Q: The starting design is a 63-residue minibinder against a DUF5339 domain-containing protein from Gammaproteobacteria.

Target: MKPLLLSLLLLPAVAFANPTKMADDYCDTFKDISIKAYDTKEPAEKIAKDAVASLNAKKFDFAKLEATEAQFTEGTIEVVNSLRDAKAEIGSRAEFQEGLTQIVAACKIQLTSALEEQKK

Starting design: SKRKKRLARVLKRFAKVLERAIKAEAAEEGEEEESIFKIFRKFLLDALRSLIKELKEELEEEE

Here is the predicted structure of the unmutated complex.
């Protein structure tokens, strides 16, 4: 009777391929990229490299987005640079954080929907 | 309210960031097929624009 419980513990959920899990991983990484861009002076290339490493550690599958690590890296560099250009217009960190929370929520909804549509 | 006005301002600036990223990526006319990544970015931009519009309408009704 005990082996079935151990088997359940040894079957990591395939939730990583789950559209909701995948959208959470991507959109939370976008959140971290944005925070680093706002809060630090780290080079955009380093922020992008660390973001790729974080997604790879979660076994994120860029091919499901029809994209490569290189495309993600380039897009991230542009996001960091553009966000820093707009930093003074965004206002306080509290305003930045409130806006980012809404964007991340929209990111998860839209990416989950896009990934579910792909499976049809 | 002042909170809704500030949120709308921040979201407007983030939408500009996304628009610039999409334009930089779409500068080429080579590929006609769009990846799910590009489609997602366009939908996210449209969702942000819709939210900004709703916030502005709520602010006008409060005044």
């Amino acid at each position: 009777m005990k082996p079935l419980l151990l088997s359940l513990l040894l079957l990591p959920a395939v939730a990583f391929a789950n559209p909701t899990k995948m959208a959470d991983d991507y959109c939370d990484t976008f959140k971290d990229i944005s925070i680093k861009a706002y809060d630090t002076k780290e080079p955009a290339e380093k922020i992008a490299k660390d973001a790729v490493a974080s997604l790879n550690a979660k076994k994120f599958d860029f091919a499901k987005l029809e994209a490569t690590e290189a495309q993600f890296t380039e897009g991230t560099i542009e996001v960091v640079n553009s966000l820093r250009d707009a930093k003074a217009e965004i206002g306080s960190r509290a305003e930045f954080q409130e806006g980012l929370t809404q964007i991340v929520a929209a990111c998860k909804i839209q990416l989950t929907s896009a990934l579910e549509e792909q499976k049809k | 309210s002042k909170r809704k006005k500030r949120l709308a301002r921040v979201l407007k600036r983030f939408a500009k960031v996304l628009e610039r990223a999409i334009k930089a990526e779409a500068a080429e006319e080579g590929e006609e097929e769009e990846s799910i990544f590009k489609i997602f970015r366009k939908f996210l931009l449209d969702a942000l624009r819709s939210l900004i519009k709703e916030l502005k309408e709520e602010l006008e009704e409060e005044e």

How does it sit on the target?

A: The binder has two helices joined by a loop, but its placement is uncertain. All structures and changes in binding here come from computation, not measurement.

Q: What does the binder mutation L51M do?

A: It is favored by the calculation and enters the parent sequence. Flexible methionine replaces branched leucine in helix 2, but makes no consistent contact with the target, so the contacts leave the gain unexplained.

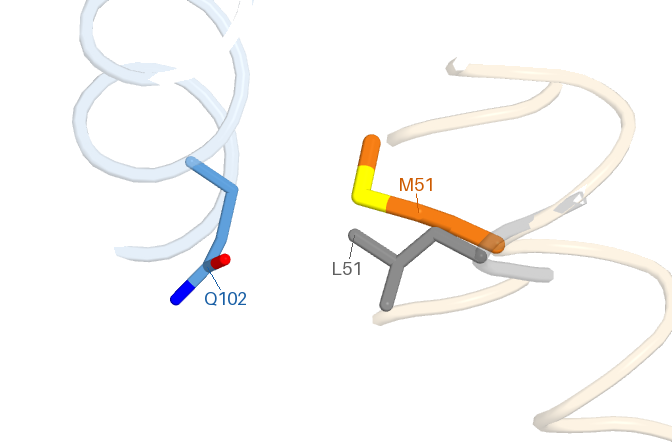
L51M near target Q102, with the old side chain gray, the new one orange and target residues blue. Dashes in these pictures mark polar contacts in a single prediction; the text goes by what most predictions agree on, which may be fewer bonds.

Q: And I36L, early in helix 2?

A: This variant is a poorer predicted binder. I36 rests against target L65, E66, A114, L115 and Q118, with a backbone hydrogen bond to E66. With leucine, the binder cannot be placed reliably. The side chains are equal in size, so isoleucine's branching probably fits better.

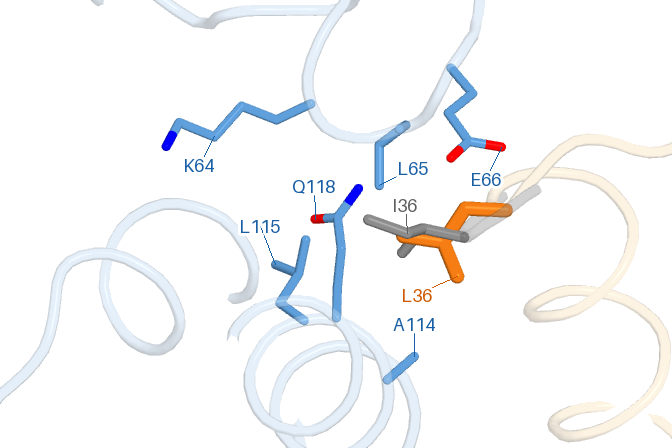
I36L among target L65, E66, A114, L115 and Q118.

Q: How does L44W fare?

A: It is strongly disfavored by the calculation. L44, midway along helix 2, touches target A106 and C107, while tryptophan leaves the placement uncertain. This parent may have trouble accommodating the large ring.

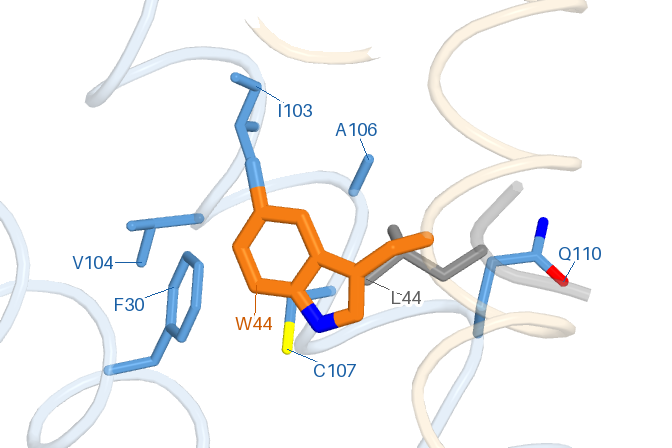
L44W near target F30, I103, A106 and C107.

Q: What about L44F?

A: That is computed to be very unfavorable too. Replacing the leucine against target A106 and C107 again yields no dependable pose, suggesting that an aromatic ring fits poorly in this parent. L44 stays.

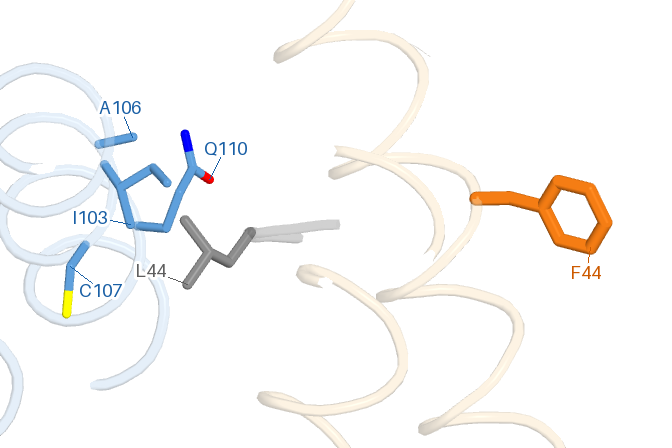
L44F laid onto the earlier design's pose, beside target I103, A106, C107 and Q110.

Q: What happens with S35D, in the loop?

A: The variant is a much better predicted binder and becomes the parent sequence. S35 touches target E66, whereas D35 meets target Q71 in a shifted pose. Binder A21 gains target V79 and binder F37 gains target F60, although binder E28 approaches the like-charged target E78. Binder R6, L7 and R9 lose their respective contacts with target E95, E98 and E89. The gain may owe more to this rearrangement than to aspartate's own contact.

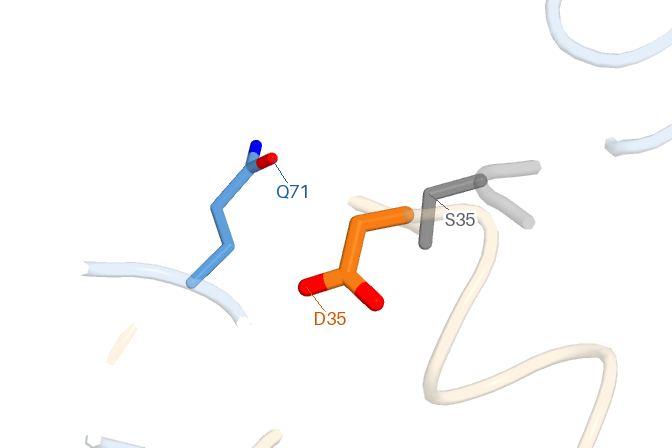
S35D beside target Q71, with the old binder laid onto the new pose.

Q: What about L11E, E25L and F37Y together?

A: The combination is strongly disfavored by the calculation. The binder sits differently, and in helix 1, position 11 trades hydrophobic contact with target I103 for a carboxylate near target E98. Position 25 moves from target G75 and E78 to Q110. Y37 loses target F60 and F62 but hydrogen-bonds to the backbone of target L65 and Q71. Repulsion at E11 is a plausible cost, though no mutation is isolated.

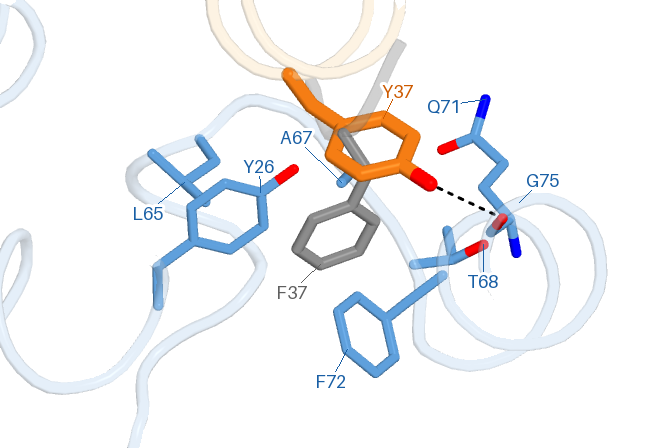
F37Y among target Y26, L65, A67, Q71 and F72.

Q: And D35S, F37Y and F43R together?

A: This set is computed to be favorable and is carried forward. The pose shifts, returning S35 to target E66. Y37 touches fewer aromatic residues than F37, but hydrogen-bonds to target Y26 and, backbone to backbone, to target L65. Position 43 leaves target A114 to lie against Q110 and form a salt bridge with E117. Binder R6 regains its salt bridge to target E95, while binder L18 loses target F30. The polar pairings may help, but the credit cannot be divided.

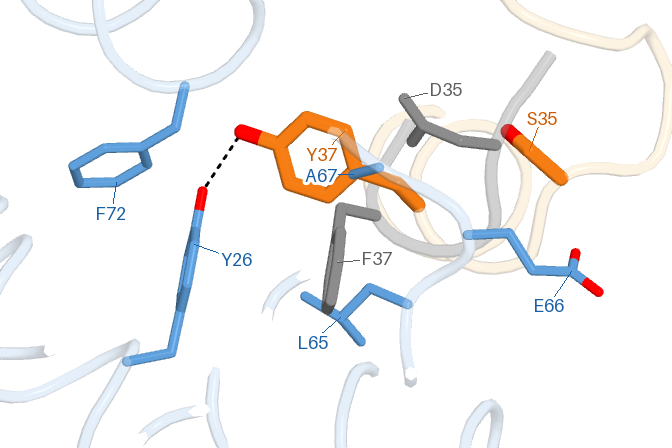
F37Y and D35S near target Y26, L65, E66 and A67, with the old binder laid onto the new pose.

Q: How do L7F, A21Q and L44Q fare as a group?

A: They make a much poorer predicted binder. F7 extends from target E98 to G99 and Q102, and Q21 hydrogen-bonds to the backbone of target G75, which alanine simply touches. Q44 keeps leucine's neighbors and bonds to the backbone of target I103 and C107. Meanwhile, binder R3, V10 and R13 lose contacts with target glutamates. Those losses, or the cost of burying polar amides, may outweigh the new bonds.

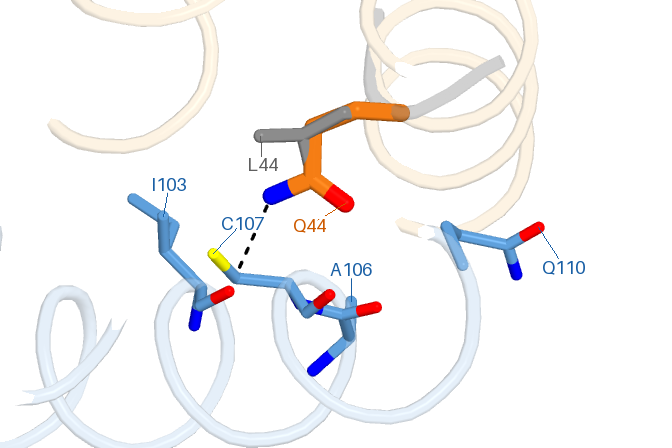
L44Q beside target I103, A106, C107 and Q110.

Q: What does V10H do in helix 1?

A: It is computed to be highly unfavorable. Valine nestles against target I90, E95 and G99. Histidine exchanges E95 for F96, while binder R13, F14 and R41 lose contacts with target I90, F96 and Y26, respectively. A larger, polar ring probably disturbs the close fit.

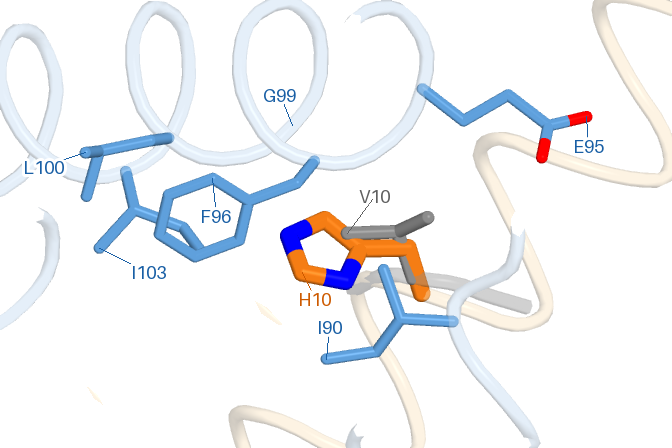
V10H among target I90, E95, F96 and G99.

Q: And R6Q, a turn earlier?

A: Predicted binding is essentially unchanged, and the parent keeps R6. A hydrogen bond replaces the salt bridge to target E95, and binder M51 loses its contact with target Q102. The charge at position 6 seems dispensable.

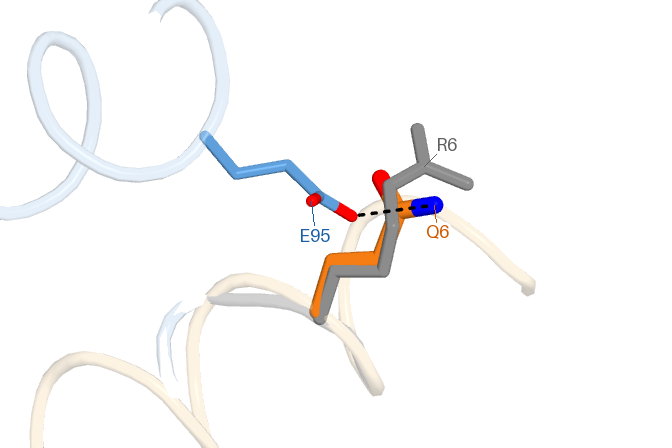
R6Q beside target E95.

Q: What does L44W do in the current parent sequence?

A: Here it is computed to be about neutral, and L44 is retained. Tryptophan keeps target A106 and C107, adds F30 and I103, and hydrogen-bonds to the I103 backbone. The intervening mutations and shifts in pose may have made room for a ring that is costly in the earlier parent.

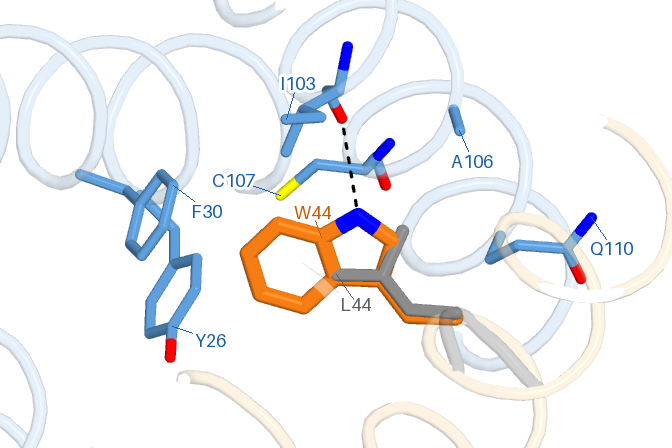
L44W among target F30, I103, A106 and C107.

Q: What about R20T, E28N and Y37M together?

A: They are heavily disfavored by the calculation. In helix 1, R20 forms salt bridges with target E78 and D85 and a hydrogen bond with S82, whereas threonine only grazes E78. N28 escapes the like charge of target E74 but keeps no stable contact. M37 still touches target Y26 and L65, without tyrosine's hydrogen bonds. Lost polar pairing is a likely cause, though each mutation's share is unknown.

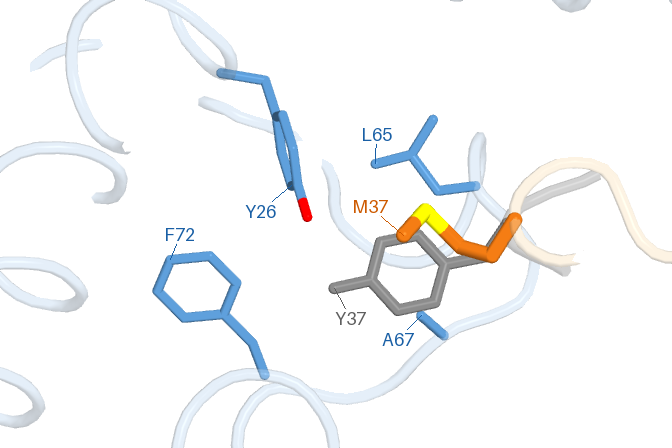
Y37M near target Y26, L65, A67 and F72.

Q: How does V17I compare?

A: It is about equal as a predicted binder, so V17 stays. Both side chains reach from helix 1 to target V79, S82 and L83, and the extra carbon finds no new partner.

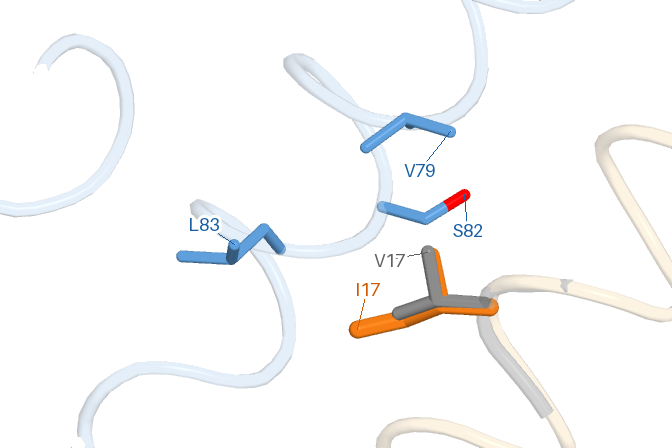
V17I against target V79, S82 and L83.

Q: And A21I, a turn further along?

A: This mutation is disfavored by the calculation. Alanine lies against target G75, and isoleucine also reaches E78. Elsewhere, binder R9 and F14 gain contacts, but binder V10 loses target E95 and binder R13 loses target E89 and I90. Bulk opposite the glycine may nudge helix 1 out of place.

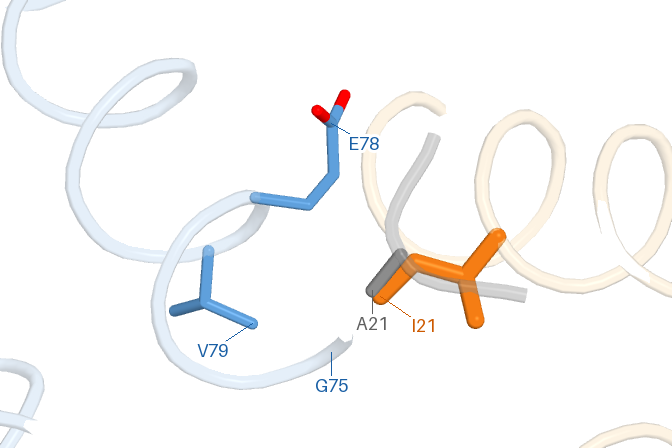
A21I beside target G75, E78 and V79.

Q: What comes of R41L, in helix 2?

A: The result is a far poorer predicted binder. Arginine hydrogen-bonds to target Y26, while leucine's shorter, nonpolar side chain finds no lasting partner. Binder R3 also loses target E98, and binder A21 and E25 lose target G75, suggesting that the bond helps seat both helices.

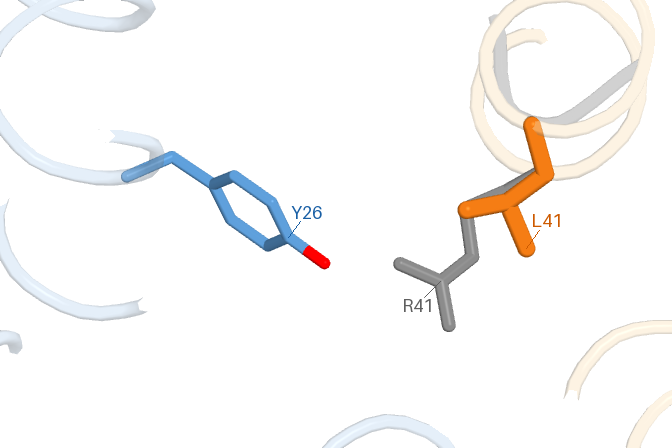
R41L near target Y26.

Q: And F40H, next door?

A: It is computed to be unfavorable. Phenylalanine spans target Y26, C107, Q110 and L111, but histidine keeps only C107 and L111. The smaller, more polar ring probably covers this largely hydrophobic patch less well.

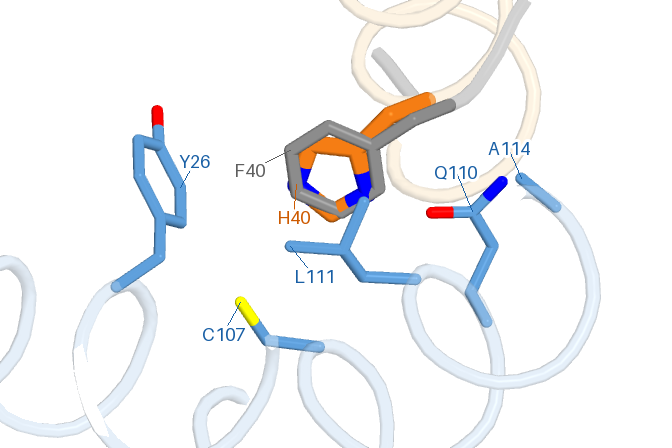
F40H among target Y26, C107, Q110 and L111.

Q: Which design comes out best overall?

A: The one carrying F37Y, F43R and L51M, with serine restored at position 35. It is a much better predicted binder than the start, and its interface is modelled with confidence.

Final design: SKRKKRLARVLKRFAKVLERAIKAEAAEEGEEEESIYKIFRKRLLDALRSMIKELKEELEEEE

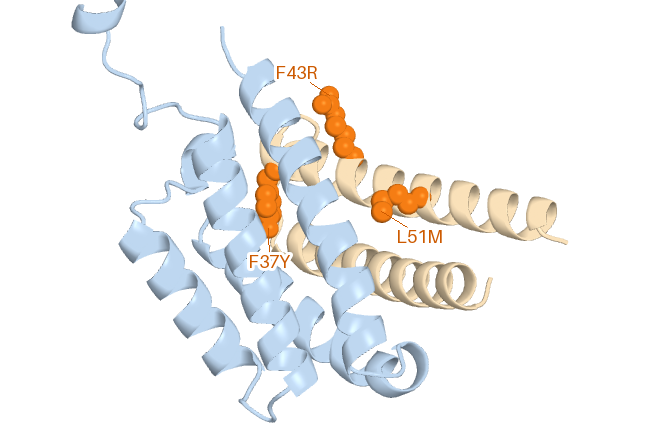
The final complex, with the target pale blue, the binder pale orange and side chains that differ from the start as orange spheres.

Q: What does this target want from a binder?

A: The predictions favor hydrophobic contact from both helices. On helix 1, that means compact V10 against target I90 and G99, L11 and F14 around target I103, valine or isoleucine at 17, and small A21 opposite target G75. On helix 2, they favor beta-branched I36, aromatic F40 and leucine at 44, where tolerance of tryptophan depends on the parent.

Around this core, they favor hydrogen bonds from binder R41 and Y37 to target Y26, and arginines at 20 and 43 facing target E78, D85 and E117. The evidence for binder positions 11, 20, 37 and 43 comes only from combined mutations, and for F14 only from its contacts. The predictions argue against histidine at 10 or 40, leucine at 36 or 41, and bulk at 21, even when a larger side chain touches more of the target.